Designing a minibinder against Staphylococcus segregation and condensation protein A

Target sequence (possibly a single domain): METDESWDPNHTIDLTELIVAYQRVKNRVELNTPKSVEIRKETFTIQQATEQVTSRLKDKDHFNFFSLFTFSEPIEQVVTHFLAILEMSKAGIINIEQQRNFEDINIIRGVNYHFG

Starting binder, 72 residues: MSEEDKEADKVIDEGLEILKNNHPDVYKKLRKKANEPKTRKKLKKAIKRGKKKGISPNPTPFSGFLYLLKND

A model of the two together, with the target as the first chain:
């Protein structure tokens, strides 16, 4: 029998819990989908976004979130970078700082950042 | 209501709709926060300022979303 616990509806969902839940869903989909048959339809992946962020941080201690995008980037690429950065921040690989409310964000190497 | 204000609302709503359709757990966390009047006003202001600087509107609300989610 499954040992899953019902989640508490009275608890505010913390960002760490969201990342863990997202990873569980992602892993379950990959296990239920033949990995060798995955169709590449020119979509930008979270792994690719993570690699871009990591590559930027090899050269500098920090960079700005908006510098990842040009003026005509597809919104799907923005969403993918957003998710990658969210995941990396909760894993401690990066830190996010904002100098002005709801404007550009500074992305910085975190305590768990690994040069490779 | 200005056309600039309506366009900023549209950008925020399009971003939220993509999250709703593809990443519902993230959307559920953001829905109430992004719809709070003070927060919504700040997001729209950021989009309008970015437009004046020639910045694409698409990434602007997501910097706000990252901030909202980090502090939770």
């Amino acid at each position: 029998m499954e040992t899953d616990e019902s989640w508490d509806p009275n608890h505010t969902i913390d960002l760490t819990e969201l990342i863990v839940a997202y990873q569980r869903v992602k892993n379950r989909v990959e296990l239920n989908t033949p990995k060798s048959v995955e169709i590449r339809k020119e979509t930008f992946t979270i792994q690719q976004a993570t690699e871009q962020v990591t590559s930027r941080l090899k050269d500098k201690d920090h960079f700005n979130f908006f510098s990842l995008f040009t003026f005509s980037e597809p919104i799907e690429q923005v969403v993918t970078h957003f998710l990658a950065i969210l995941e990396m921040s909760k894993a401690g690989i990066i830190n996010i700082e904002q100098q002005r409310n709801f404007e550009d964000i500074n992305i910085i190497r975190g305590v768990n950042y690994h040069f490779g | 209501m200005s056309e600039e204000d309506k366009e900023a609302d549209k950008v925020i709503d399009e971003g939220l709709e993509i999250l709703k359709n593809n990443h519902p757990d993230v959307y559920k966390k953001l829905r109430k926060k992004a719809n709070e009047p003070k927060t919504r006003k700040k997001l729209k202001k950021a989009i309008k300022r970015g437009k004046k600087k020639g910045i694409s509107p698409n990434p602007t609300p997501f910097s706000g979303f990252l901030y909202l989610l980090k502090n939770d």

The target site combines a hydrophobic helical surface (Phe65, Phe66, Ile75, Val78, Val79, Phe82, Leu83, Leu86) with a loop bearing Phe102, Glu103 and Ile105. The binder meets it with helices 1, 3 and 4. All structures and outcomes here come from computer prediction, not measurement. Each candidate is built on the best design so far, called the template, and compared with it.

1. Binder Glu3 and Asn22 in helix 1 make no lasting target contact, while Ile18 rests on target Ile75 and Val79. Is E3L with I18Q and N22R a better, worse or equivalent binder? Prediction: better, and it becomes the template. Gln18 lies against target Glu76 and Val79, and Arg22 hydrogen-bonds to target Thr80 and the Glu76 backbone. Leu3 makes no steady contact. Longer polar side chains may suit this edge, though no replacement is tested alone.

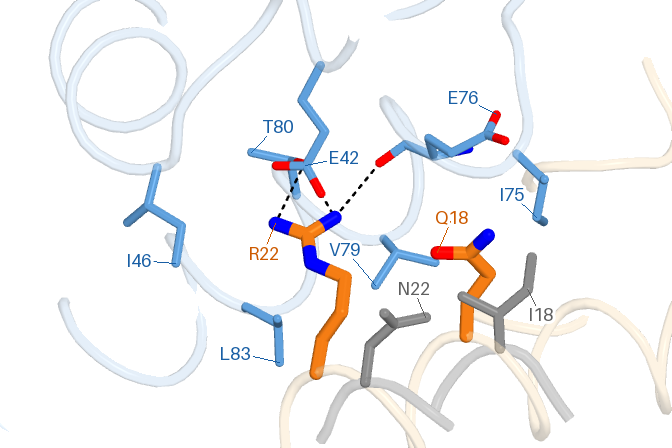
N22R and I18Q near target Glu76, Val79 and Thr80, with old side chains gray, new ones orange and target residues blue. In every panel, a dashed line is a polar contact in that particular model; the discussion ignores those that don't recur across predictions.

2. Binder Ser56 touches target Phe71, Ser63 contacts Gln98 and Ile105, and Leu69 meets Phe82. Does S56V with S63I and L69M outperform the template? Prediction: no, it falls far short. No reliable binding arrangement emerges. A branched isoleucine may crowd the target loop, but the other replacements could contribute.

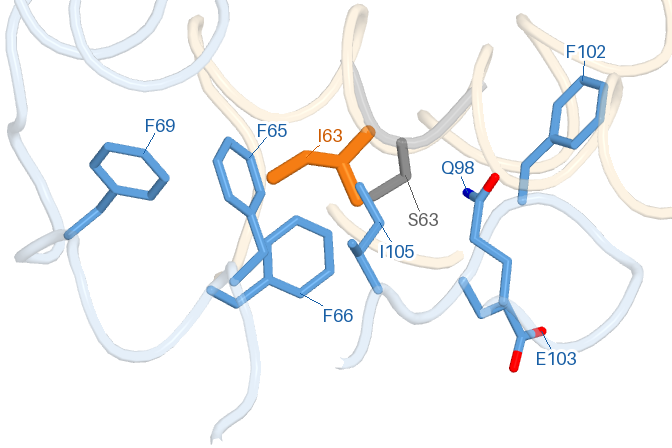
S63I overlaid on the template's pose, near target Gln98, Glu103 and Ile105.

3. Binder Glu14 grazes target Ile75, Lys42 leans on Phe102, and binder Phe65 grazes Phe82. Is combining E14F, K42V and F65K neutral for binding? Prediction: no, it is very detrimental. The binder cannot be placed with confidence. Lysine at 65 may bring charge into a hydrophobic region, though the contacts do not identify a cause.

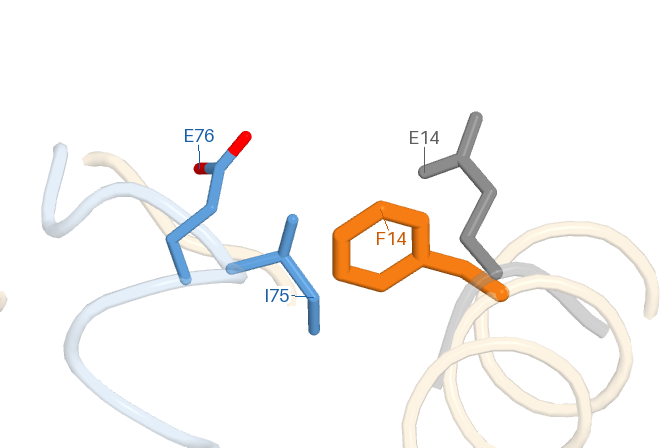
E14F overlaid on the template's pose, near target Ile75 and Glu76.

4. Binder Leu19 and Leu66 both touch target Phe82, and Arg22 bonds to Thr80. Do L19R, R22P and L66P compromise binding? Prediction: yes, severely. The model finds no trustworthy pose. Proline lacks the backbone NH that helices rely on, so it plausibly disrupts helices 1 and 4, while Arg19 puts charge beside an aromatic ring.

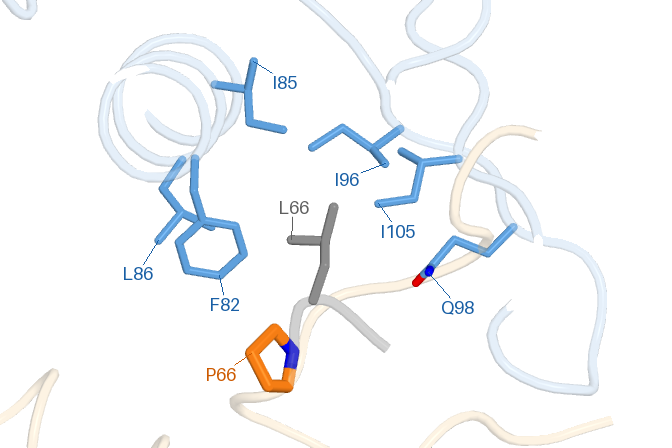
L66P overlaid on the template's pose, near target Phe82, Ile96 and Ile105.

5. Binder Arg49 in helix 3 forms a salt bridge with target Glu103. What affinity change is expected for R49V? Prediction: none to speak of, and the template stays. Val49 has no steady contact, so the bridge appears dispensable, as exposed charge pairs often are.

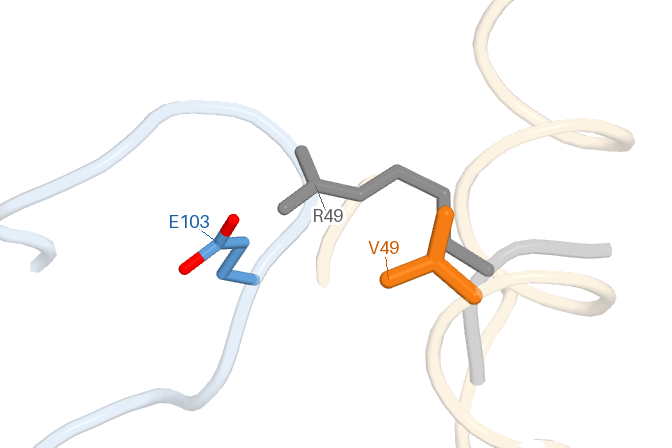
R49V beside target Glu103.

6. Binder Leu19 in helix 1 sits against target Phe82. Is L19E a better, worse or equivalent binder? Prediction: far worse. This replacement alone leaves no confident pose, probably because a carboxylate gives up its water without finding a polar partner.

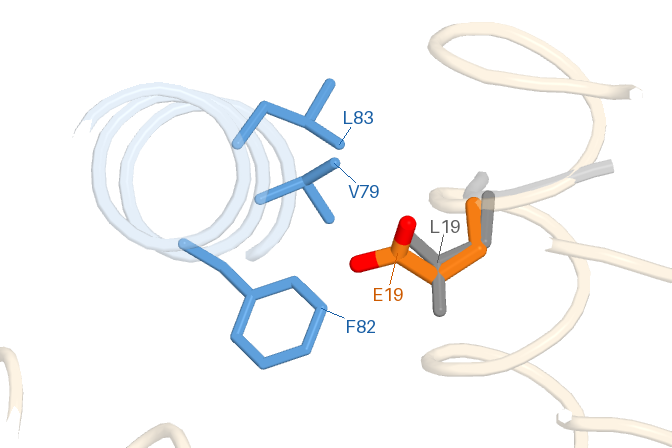
L19E overlaid on the template's pose, near target Val79, Phe82 and Leu83.

7. Binder Lys10 has no regular target contact, and Leu19 touches target Phe82. Does K10Q with L19F outperform the template? Prediction: yes, and both replacements carry forward. Phe19 reaches target Val79 as well as Phe82, while Gln10 stays off the interface. Binder Lys53 gains a salt bridge to target Glu103. The larger ring probably fills the hydrophobic patch better, though its effect is not isolated.

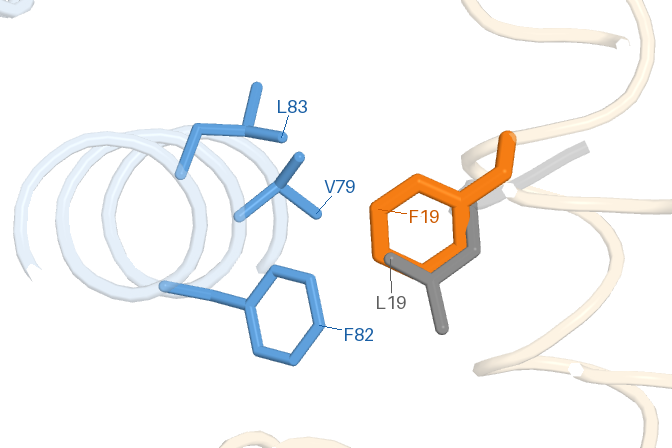
L19F with target Val79, Phe82 and Leu83.

8. Binder Phe62 in helix 4 nestles among target Phe65, Ile75, Val78, Val79 and Phe82. Is F62M neutral for binding? Prediction: no, it is detrimental. Met62 loses target Ile75 and Val78, and the binder shifts. A slim, flexible chain seems to fill this hollow less well than a flat ring.

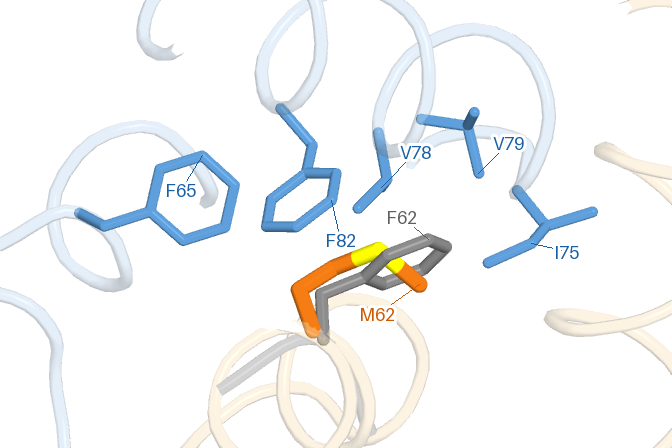
F62M among target Ile75, Val78 and Phe82, with the template overlaid on the new pose.

9. Binder His23 touches target Leu83, Leu43 touches Phe102, and Pro59, early in helix 4, meets Phe66, Phe69 and Val78. Do H23K, L43F and P59A compromise binding? Prediction: no, they improve it and give the new template. Lys23 and Phe43 keep the same partners, and Ala59 loses only Val78. Binder Pro57 now touches target Phe71. Aromatic packing at 43 or a more accommodating backbone at 59 might help, but the contacts do not settle it.

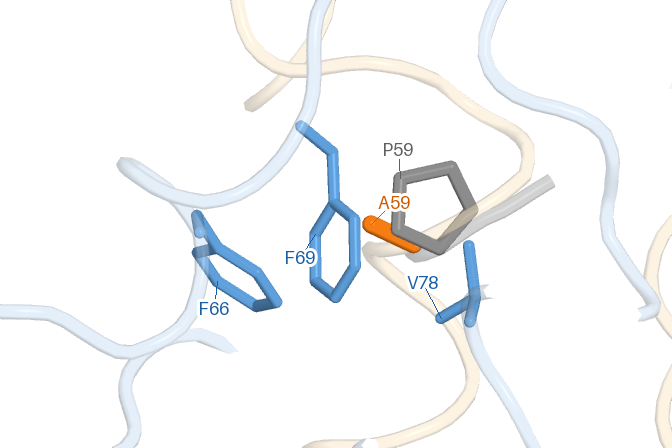
P59A with target Phe66, Phe69 and Val78.

10. Binder Gly54, Gly64 and Phe65 only brush target Phe71, Phe102 and Phe82, respectively. What affinity change is expected for G54F, G64W and F65V together? Prediction: a large decrease. Trp64 now presses on target Phe102 and Val65 on Phe82, while Phe54 adds little. The pose shifts, and binder Thr39, Lys42 and Phe43 lose target Phe102. The bulky tryptophan may displace helix 3 from that ring.

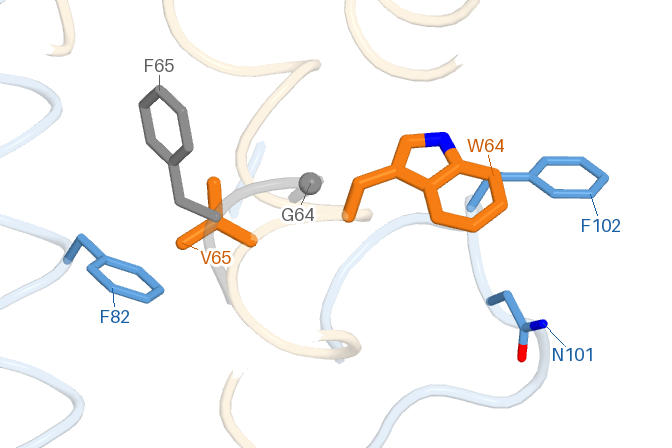
G64W and F65V near target Phe102 and Phe82, with the template overlaid on the new pose.

11. Binder Thr39 touches target Phe102, Asn58 contacts Ile75 and bonds to the Glu73 backbone, and Phe62 occupies the hydrophobic hollow. Is T39K with N58F and F62Y a better, worse or equivalent binder? Prediction: far worse. No dependable complex emerges. Burying a tyrosine hydroxyl and removing the asparagine's hydrogen-bonding group could each be costly.

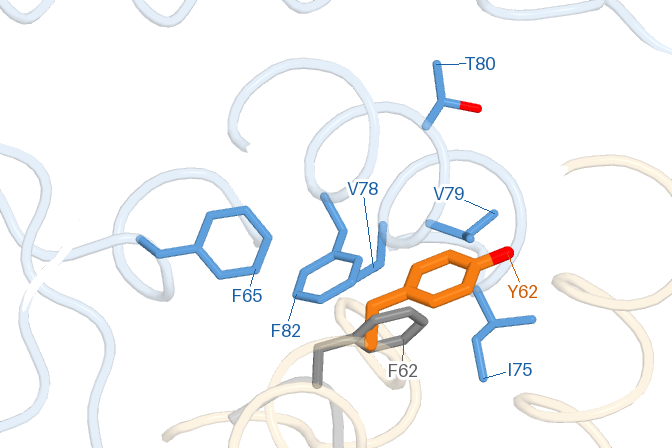
F62Y overlaid on the template's pose, among target Ile75, Val78, Val79 and Phe82.

12. Binder Ala59 touches target Phe66 and Phe69, and Leu66 meets Phe82, Gln98 and Ile105. Does A59P with L66M outperform the template? Prediction: no, it underperforms. Pro59 regains target Val78, and Met66 adds Ile85, Leu86 and Ile96. However, the binder shifts and its Ser63 loses a hydrogen bond to the target Glu103 backbone. The extra packing may come at the cost of overall fit.

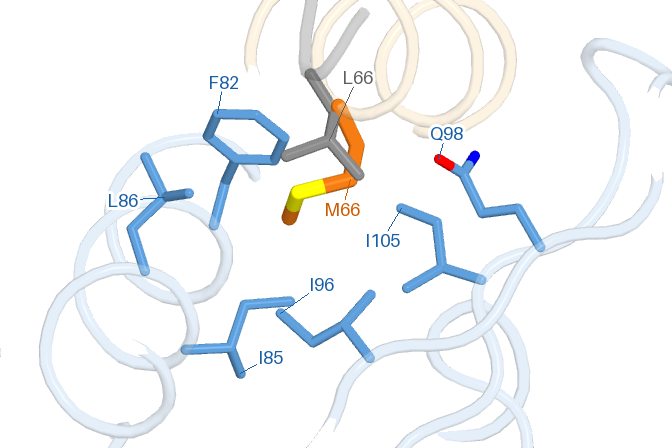
L66M with target Phe82, Ile85, Leu86 and Ile96.

13. Binder Gln18 lies on target Ile75, Glu76 and Val79, Ala59 on Phe66 and Phe69, and Phe62 in the hollow. Is combining Q18M, A59Y and F62L neutral for binding? Prediction: no, it is strongly detrimental. Met18 keeps the same partners. Tyr59 spreads widely and bonds to target Glu73, but binder Asn58 loses its contacts and Leu62 no longer reaches target Ile75 or Val79. Crowding at 59 and underfilling at 62 are both plausible causes.

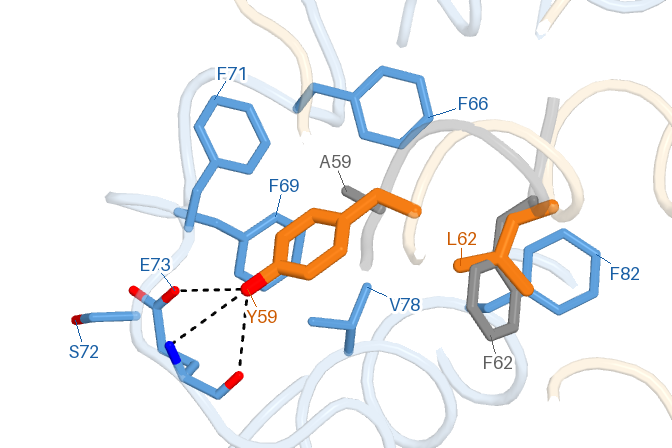
A59Y and F62L near target Phe69, Glu73, Val78 and Phe82.

14. Binder Arg49 pairs with target Glu103, and Leu66 touches Phe82, Gln98 and Ile105. Do R49Y and L66A compromise binding? Prediction: yes. Tyr49 has no lasting partner, Ala66 loses target Gln98, and binder Thr39 and Ala46 leave target Phe102. Since the salt bridge seemed dispensable earlier, the smaller side chain at 66 is the likelier cause.

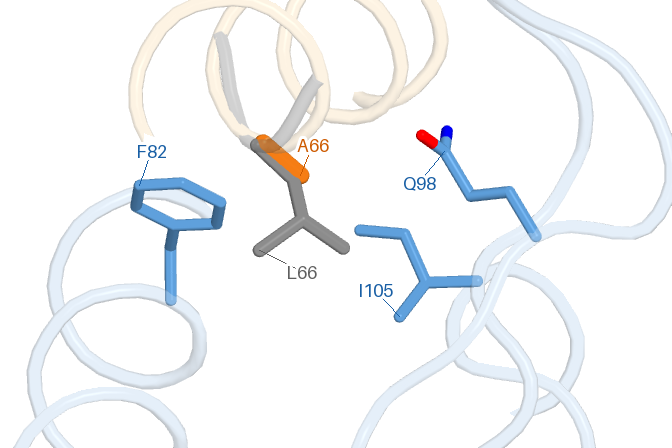
L66A near target Phe82, Gln98 and Ile105, with the template overlaid on the new pose.

15. Binder Ser63 in helix 4 lies against target residues Phe102 to Ile105 and hydrogen-bonds to the Phe102 and Glu103 backbone. What affinity change is expected for S63A? Prediction: an increase, so it becomes the template. Ala63 gives up those bonds but keeps the packing and its own backbone bond to target Gln98. Alanine favors helices, and the hydroxyl's bonds may not have repaid the cost of burying it.

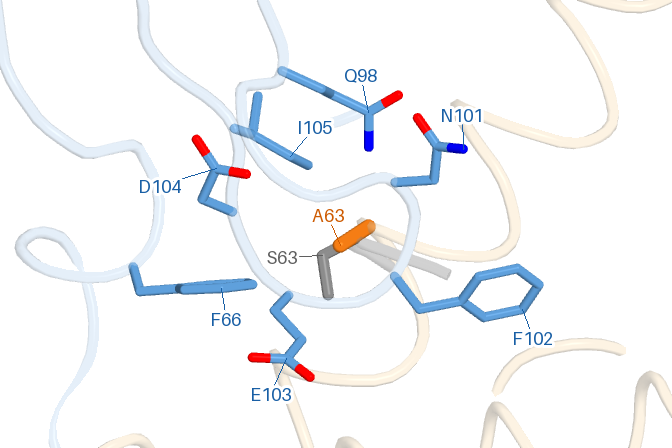
S63A with target Gln98, Phe102, Glu103, Asp104 and Ile105.

16. Binder Gly15 skims target Ile75, Ala63 fits against the Phe102 loop, and Tyr67 touches Asn101 and Phe102. Is G15S with A63G and Y67L a better, worse or equivalent binder? Prediction: worse. Gly63 keeps only its backbone bond to target Gln98, Leu67 loses Asn101, and Ser15 remains marginal. Lost packing and a more flexible helix 4 probably contribute.

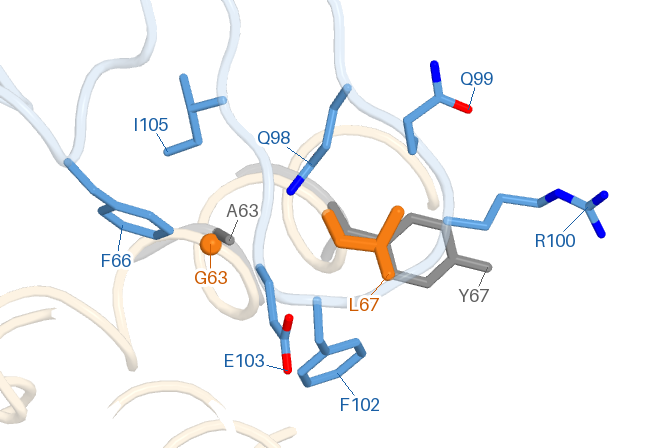
A63G and Y67L near target Gln98, Phe102 and Ile105.

The best design is candidate 15, which carries E3L, K10Q, I18Q, L19F, N22R, H23K, L43F, P59A and S63A. It is predicted to bind far better than the start, with a confidently modelled interface.

Final sequence: MSLEDKEADQVIDEGLEQFKNRKPDVYKKLRKKANEPKTRKKFKKAIKRGKKKGISPNATPFAGFLYLLKND

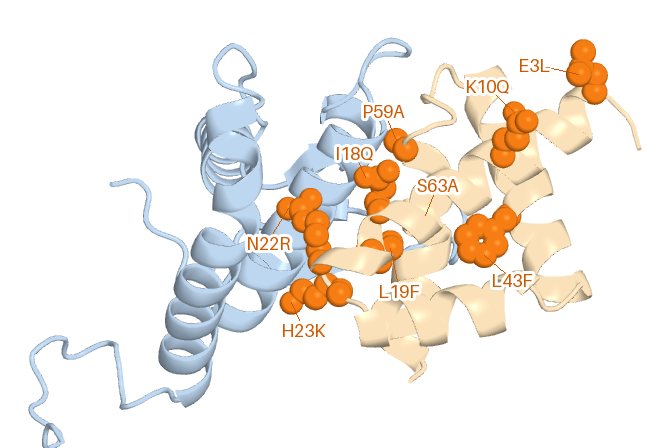
The final complex, with the target pale blue, the binder pale orange and side chains that differ from the start as orange spheres.

What does this target want? The predictions favor a close hydrophobic fit around target Val79 and Phe82, supplied by phenylalanine at binder positions 19 and 62 and leucine at 66. They favor alanine at binder 63, small enough for the target loop yet able to pack against it. Binder Thr39, Lys42, Phe43, Ala46 and Tyr67 surround target Phe102. Alanine at binder 59 and polar Gln18 and Arg22 at the edge also belong to favored designs, although they arrive alongside other replacements.

The predictions argue against charge at binder 19 and against giving up the phenylalanine at 62. Less certainly, they disfavor prolines within helices and bulky side chains at binder 59, 63 or 64. The salt bridge from binder Arg49 appears optional, and added contacts may not help when they disturb the existing fit.